# Nanobody notebook: a DUF6292 domain-containing protein from Actinoplanes

The target is a DUF6292 domain-containing protein from the bacterium Actinoplanes; "DUF" marks a domain of unknown function. The sequence used here may be one domain of a longer protein.

Target sequence: MTPWEYLRAVAEALEAAGVAVADWRADDDEGWIPFDRARPSAVTWDYDQAGLGWSAQTGWYLLLITSPGRRVSRPLPATATAEPSVVVAAVLDCR

The binder is a nanobody, a single antibody domain that reaches its target mainly through three loops, CDR1, CDR2 and CDR3.

Starting nanobody sequence: EVQLVESGGGVVQPGGSLRLSCVASRITVEDSMIAWYRQTPGNQRDWLATINPLGTLSYADSVKGRFTVSRDNAKNTVYLQMNSLRPEDTALYYCRDFIYNYWGQGTLVTVSS

Predicted complex (target, then binder):
């Protein structure tokens, strides 16, 4: 499974669980799934931008951005090869 | 409007070094995922290296040990230090903001004797 296919699977699993996502992108070692703030979602954050980062080296992390130069990044308990359902559970637990 | 501007390209002999710069405006590189790519004629863009918001550095096998990414948050700039350059490193080099999906216009590197 390519990183592109893997992030697609995670994005689809998030939507199926009621987590609104806006897009997804992946390259060989890095990926990004932005949350969609324009739709109702099972998770929301009081931030200007939010989404999931993925690194082939370190796994999944939550990124929350309030303004240029201000961010919060939180590693999630999901490895780089975690099943999509594991990633979804980790996101829902951060509610 | 977000802009990324690459600079530092030029002509260098094999074994030489160059440092490329990617200056960003209207986004903060510290909270962005910035990646470097290169493209040779007739080929797709190849990923080279990434720095992510956690500060994690990733490199393609083809450049590992020769290229180094760094970030200067005060100047809102990401660098690509290229050492031990080879003729096959000749390419147009781009930076990309992965979070907002913006690309620079590229800077040309030519490695030739």
């Amino acid at each position: 499974m390519t990183p592109w296919e893997y992030l697609r699977a995670v994005a689809e699993a998030l939507e199926a669980a009621g987590v609104a996502v806006a897009d997804w992108r992946a390259d060989d070692d890095e990926g990004w799934i932005p949350f969609d703030r324009a739709r109702p979602s099972a998770v929301t954050w009081d931030y200007d931008q939010a989404g999931l980062g993925w690194s082939a080296q370190t796994g999944w992390y939550l990124l929350l951005i309030t303004s240029p130069g201000r961010r919060v990044s939180r590693p999630l308990p999901a490895t780089a090869t975690a099943e999509p359902s594991v990633v979804v559970a980790a996101v829902l637990d951060c509610r | 409007e977000v802009q990324l501007v690459e600079s530092g390209g030029g002509v260098v002999q094999p074994g030489g070094s160059l440092r490329l710069s990617c200056v960003a405006s209207r986004i903060t590189v510290e909270d962005s995922m910035i990646a470097w790519y290169r493209q040779t004629p007739g080929n797709q863009r190849d990923w080279l290296a990434t720095i992510n918001p956690l500060g994690t550095l990733s490199y393609a096998d083809s450049v590992k040990g020769r290229f180094t990414v760094s970030r200067d948050n005060a100047k809102n700039t990401v660098y690509l230090q290229m050492n031990s350059l080879r003729p096959e490193d000749t390419a147009l080099y781009y930076c990309r903001d992965f979070i907002y999906n913006y690309w620079g216009q590229g800077t040309l590197v030519t490695v030739s004797s």

None of these nanobodies has been made or tested; structures and binding effects alike are computed predictions. Residues are numbered sequentially along each chain, not by an antibody scheme.

The site on the target combines strands and loops. Its charged part includes R25, D27, D28, D29, E30 and R71. Its greasier part includes W32, Y61, L63 and I65, with polar Q49, S55, Q57 and T58 also at the site. In the starting model, the nanobody's CDR1 lies near target R71, CDR2 spans E30, Q57, Y61 and L63, and CDR3 covers R25, W32 and Q49. Each design below changes the current lead, which at first is the starting nanobody.

## N101→Y

In the event of N101→Y, affinity for the target will probably decrease. The lead keeps N101.

N101 sits in CDR3, where the asparagine rests against target R25. With tyrosine there, the model no longer settles on a binding pose it trusts, so the new contacts can't be read. Tyrosine is much bulkier than asparagine, and crowding beside R25 is a plausible reason.

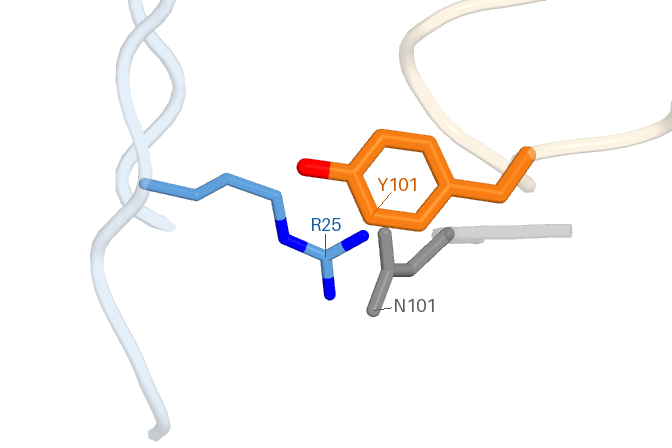
Close-up of N101→Y near target R25, with the old side chain in gray, the new one in orange and the target in blue. In every panel, a dashed line is a polar contact in that particular model; some don't hold up in repeat predictions, and the text doesn't count them.

## F98→R

F98→R vs. the current lead, predicted binding: advantage to the current lead. F98 stays.

This CDR3 residue makes a backbone H-bond to target R25, and its aromatic ring packs against R25 and D27. The arginine design gives no reliable pose, so the fate of those contacts is unknown. The likely problem is charge: the mutation puts a positive side chain where target R25 is already positive.

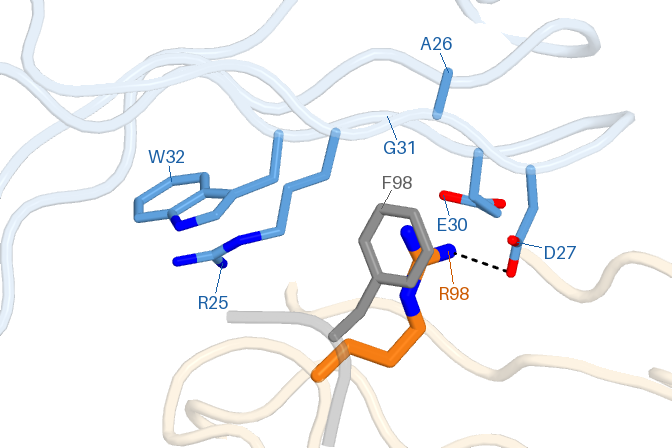
Close-up of F98→R, with target residues R25, A26, D27, E30, G31 and W32 drawn.

## R96→S

After R96→S, the nanobody is predicted to show a loss in affinity relative to the current lead. R96 is kept.

R96, in CDR3, holds its positive charge close to that of target R25. On charge alone, swapping it for small, neutral serine looks like relief. The prediction goes the other way, and without a dependable pose for the serine design, the contacts don't explain why.

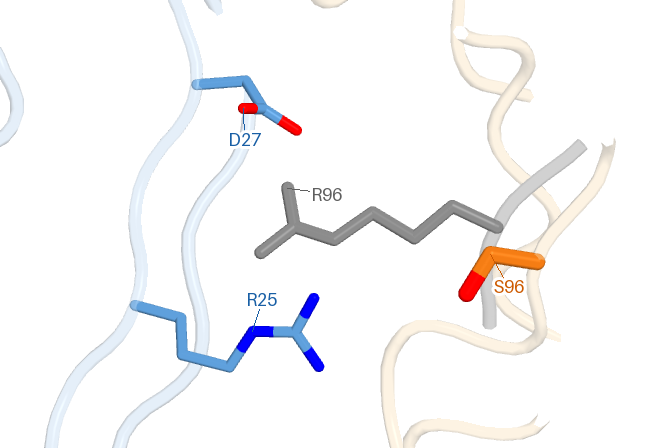
Close-up of R96→S, with target residues R25 and D27 drawn.

## P53→R

In the event of P53→R, affinity will probably decrease, and by a large margin. The lead keeps P53.

P53 sits in CDR2, packed against target Y61 and L63, and its backbone H-bonds to target R71. No trustworthy pose emerges with arginine in its place. A long, charged side chain is probably a poor substitute for compact, nonpolar proline against Y61 and L63.

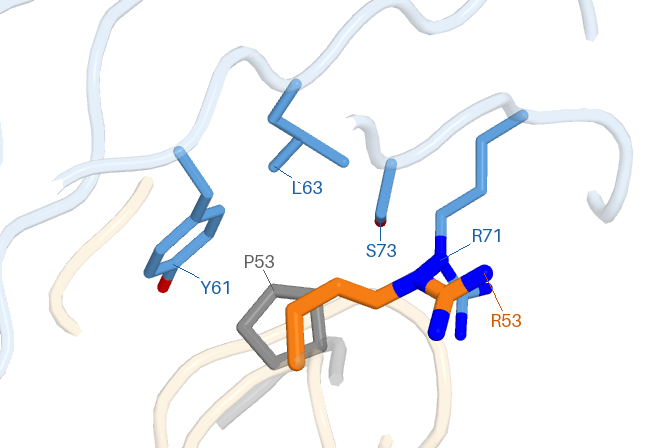
Close-up of P53→R, with target residues Y61, L63, R71 and S73 drawn.

## N101→S

N101→S vs. the current lead, predicted binding: advantage to the current lead. N101 remains.

This mutation returns to the CDR3 asparagine that packs on target R25, now with a smaller side chain instead of a larger one. Again the model finds no pose worth trusting. Serine is polar like asparagine but shorter, so it may simply offer R25 less to pack against.

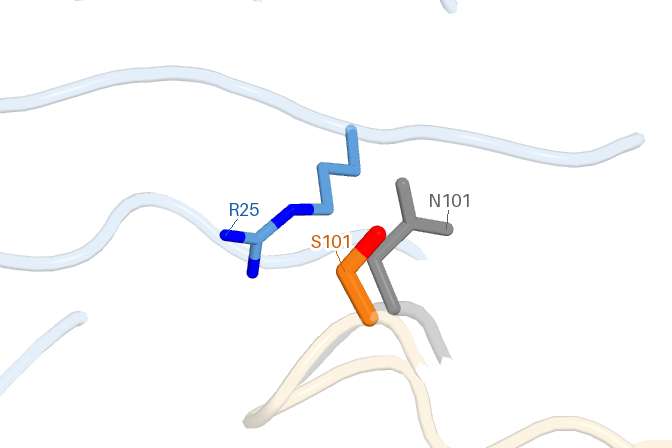
Close-up of N101→S beside target R25.

## R96→N

After R96→N, the nanobody is expected to show a loss in affinity relative to the current lead. R96 stays in place.

Asparagine, like serine before it, takes the positive charge away from target R25, though it is a little larger and carries an amide. The pose is uncertain here too. Two neutral replacements now fall short at this position, yet the only contact listed for R96 is an apparently unfavorable one. What the arginine contributes remains unexplained.

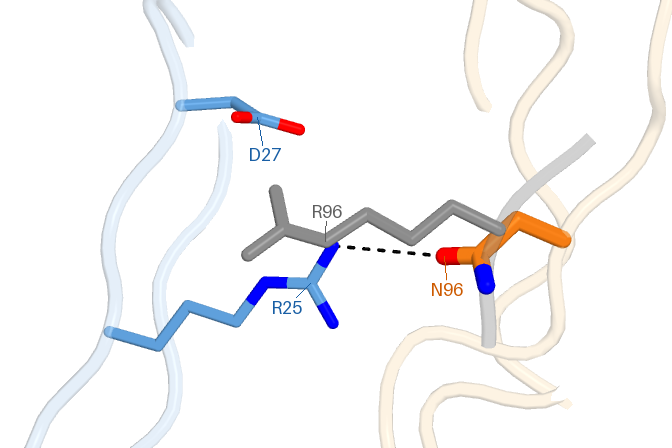
Close-up of R96→N, with target residues R25 and D27 drawn.

## L57→I

In the event of L57→I, affinity will probably increase. The mutation is carried forward, and I57 joins the lead.

L57 lies in CDR2 and makes a backbone H-bond to target Q57. Isoleucine keeps that bond, as a change of side chain alone can allow. Elsewhere, M33 in CDR1 now packs on target G31. The two side chains are equally greasy and differ only in where they branch, so the shape of the loop may matter more than any new contact at position 57. The contacts don't settle it.

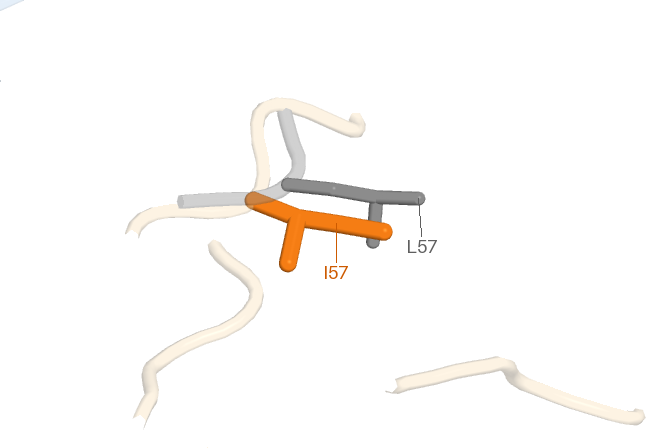
Close-up of L57→I, where no target residue is close enough to be drawn.

## F98→V

F98→V vs. the current lead, predicted binding: advantage to the variant, and a large one. V98 joins I57 in the lead.

Before the change, F98 H-bonds to target R25 through its backbone and packs on R25, A26 and D27. Valine keeps the backbone bond and the packing on R25, but gives up A26 and D27; M33 also loses its packing on target E30. The gain therefore comes with fewer listed contacts, not more. One plausible reading is that a smaller nonpolar side chain fits this spot with less strain.

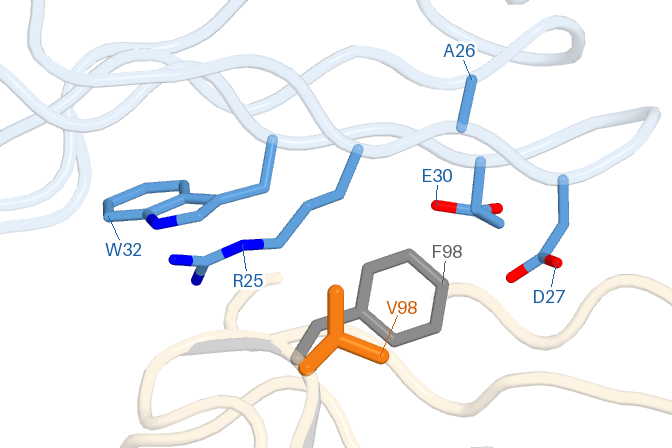
Close-up of F98→V, with target residues R25, A26, D27, E30 and W32 drawn.

## I99→T

After I99→T, the nanobody is predicted to show a large loss in affinity relative to the current lead. I99 is retained.

I99 is a CDR3 residue packed on target W32, Q49 and L63, with a backbone H-bond to R25. Threonine keeps only the packing on W32 and picks up an H-bond to target R71. The surroundings shift as well: nanobody D31 loses its salt bridge with target R71, while D97 gains one, and P53 loses its backbone bond to R71. New polar contacts evidently don't make up the difference in the prediction, probably because threonine is less greasy than isoleucine against W32 and L63.

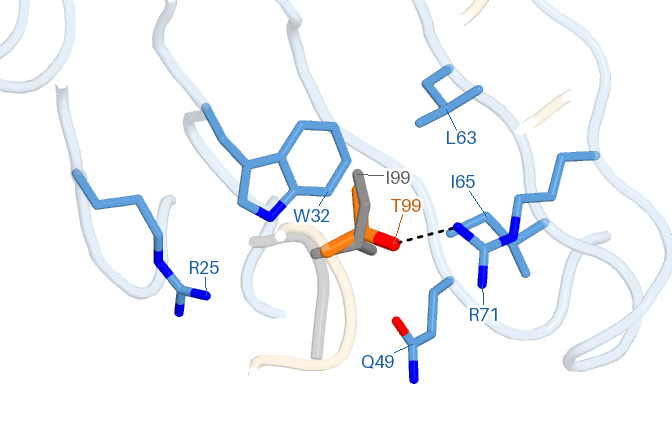
Close-up of I99→T, with target residues R25, W32, Q49, L63, I65 and R71 drawn.

## S58→G

In the event of S58→G, affinity will probably decrease sharply. S58 stays in the lead.

S58, in CDR2, H-bonds to target E30 and Q57 and packs on E30. Glycine leaves only slight contact with D29, E30 and Q57, and a new contact between nanobody D31 and target G69 does not rescue the design. The inferred reason is simple: glycine has no side chain, so the serine hydroxyl is gone.

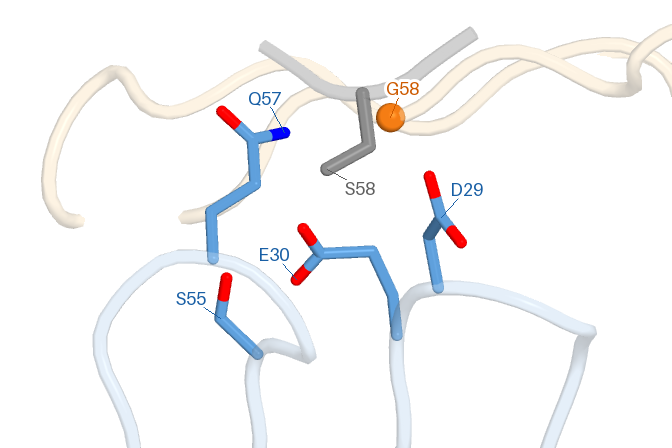
Close-up of S58→G, with target residues D29, E30, S55 and Q57 drawn.

## N52→D

N52→D vs. the current lead, predicted binding: strong advantage to the current lead. N52 is kept.

The CDR2 asparagine H-bonds to target E30. Aspartate is nearly the same size but negatively charged, and the design yields no pose to rely on. Placing a negative side chain beside negative E30 probably sets up repulsion where there was an H-bond.

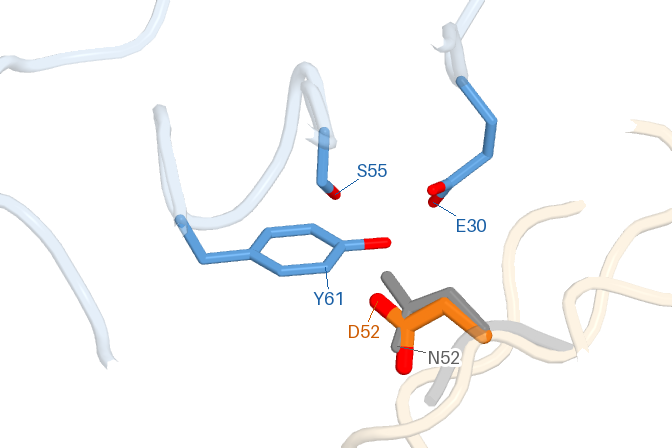
Close-up of N52→D, laid onto the earlier design's pose, with target residues E30, S55 and Y61 drawn.

## L54→E

After L54→E, the nanobody will probably show a large loss in affinity relative to the current lead. L54 remains.

L54 is the CDR2 leucine that packs on target Y61. With glutamate, the model can't place the complex confidently. A charged side chain is likely a poor trade for a greasy one against the tyrosine ring.

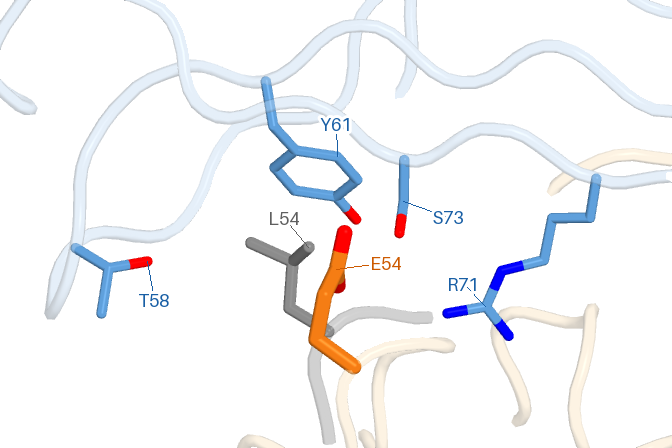
Close-up of L54→E, laid onto the earlier design's pose, with target residues T58, Y61, R71 and S73 drawn.

## I99→R

In the event of I99→R, affinity will probably decrease by a wide margin. The lead keeps I99.

The isoleucine still sits among target W32, Q49 and L63, with its backbone bonded to R25. The arginine design has no dependable pose. Arginine is both longer and charged, and it probably suits these largely nonpolar surroundings even less than a polar threonine does.

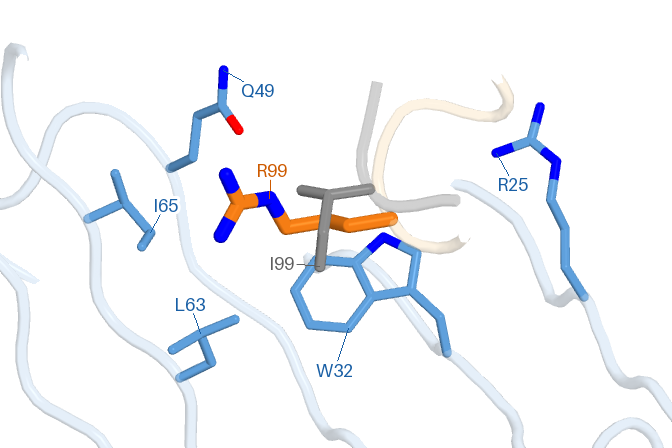
Close-up of I99→R, with target residues R25, W32, Q49, L63 and I65 drawn.

## L54→Y

L54→Y vs. the current lead, predicted binding: advantage to the current lead. L54 stays.

This time the pose is readable. Tyrosine keeps the packing on target Y61 and adds packing on S73, so at this position the contact list grows while predicted affinity falls. The contacts don't explain the loss; the larger ring may carry a cost they don't show.

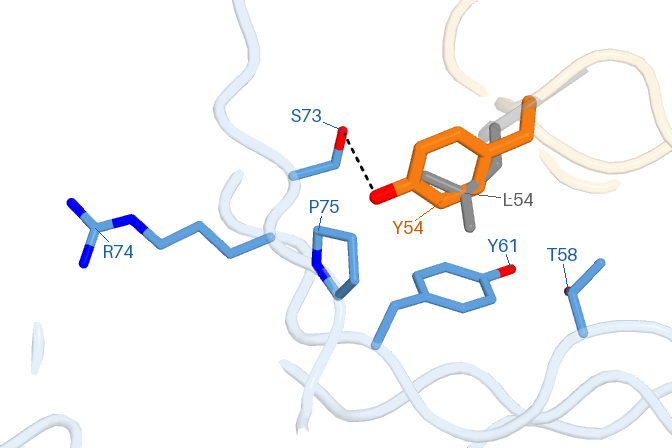
Close-up of L54→Y, with target residues T58, Y61, S73, R74 and P75 drawn.

## L54→W

After L54→W, the nanobody is expected to show a large loss in affinity relative to the current lead. L54 holds.

Tryptophan is nonpolar enough to suit target Y61 in principle, but it is far larger than leucine, and no credible pose comes out. Bulk is the likeliest objection.

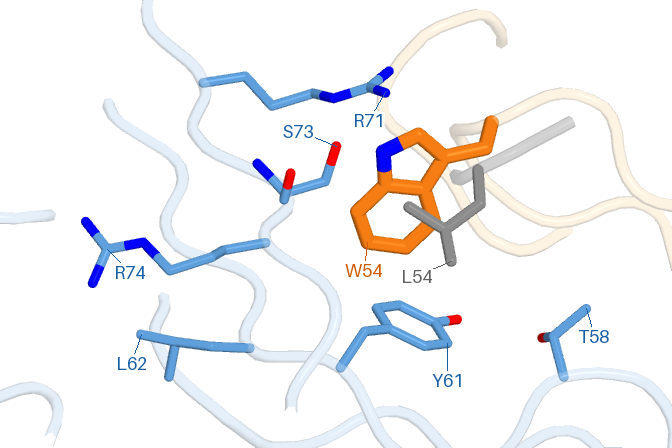
Close-up of L54→W, laid onto the earlier design's pose, with target residues T58, Y61, L62, R71, S73 and R74 drawn.

## D31→W

D31→W vs. the current lead, predicted binding: strong advantage to the current lead. D31 is kept.

In the lead, this CDR1 aspartate packs on target R71 and forms a salt bridge with it. The tryptophan design leaves the pose unresolved. Tryptophan has no negative charge to pair with R71, which probably accounts for at least part of the loss.

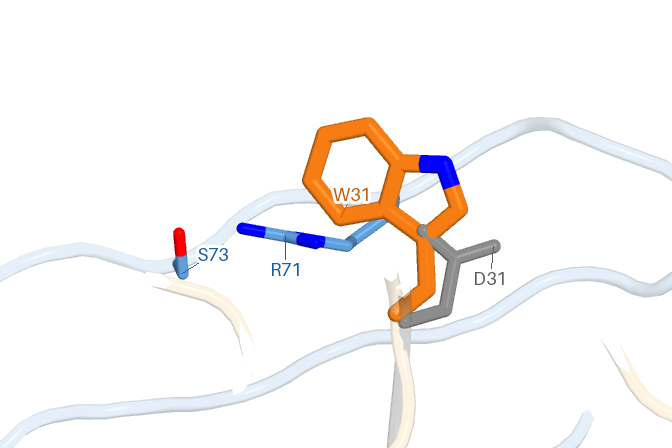
Close-up of D31→W, laid onto the earlier design's pose, with target residues R71 and S73 drawn.

## The final lead

The best design is the starting nanobody with L57→I + F98→V. Its predicted affinity is far better than the start's, and its modelled interface is confident.

Final nanobody sequence: EVQLVESGGGVVQPGGSLRLSCVASRITVEDSMIAWYRQTPGNQRDWLATINPLGTISYADSVKGRFTVSRDNAKNTVYLQMNSLRPEDTALYYCRDVIYNYWGQGTLVTVSS

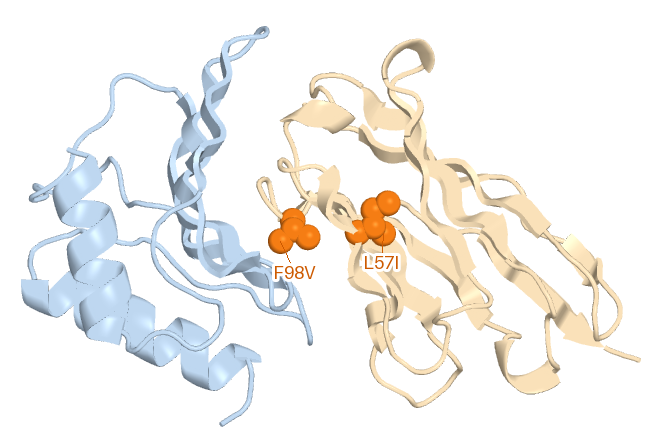
The whole final complex, with the target in pale blue, the nanobody in pale orange and the side chains that differ from the start as orange spheres.

## What this target wants from a binder

The predictions favor a binder that matches each part of the site with the right character. Against target Y61 and L63, CDR2 does best with compact, nonpolar side chains: P53 and L54 outrank every replacement tried, whether charged or, at 54, aromatic. Against W32, Q49 and L63, CDR3 wants the greasy I99, not a polar or charged residue.

Near target E30 and Q57, small polar side chains serve well. N52 should stay neutral, and S58 should keep its side chain. Opposite target R71, the negative D31 looks valuable, though only tryptophan was tried in its place.

Around target R25, position 98 favors a modest nonpolar side chain: valine over phenylalanine, and phenylalanine over arginine. N101 outranks both a larger and a smaller residue. R96 is also best left alone, for reasons the contacts don't reveal. At position 57, isoleucine is favored over leucine, with its backbone bond to target Q57 intact.

The main things to avoid are negative charge beside E30, charge in the greasy patches, and bulk added merely to gain contacts. L54→Y gains a contact and is still predicted to bind less well, while F98→V loses some and is predicted to bind much better.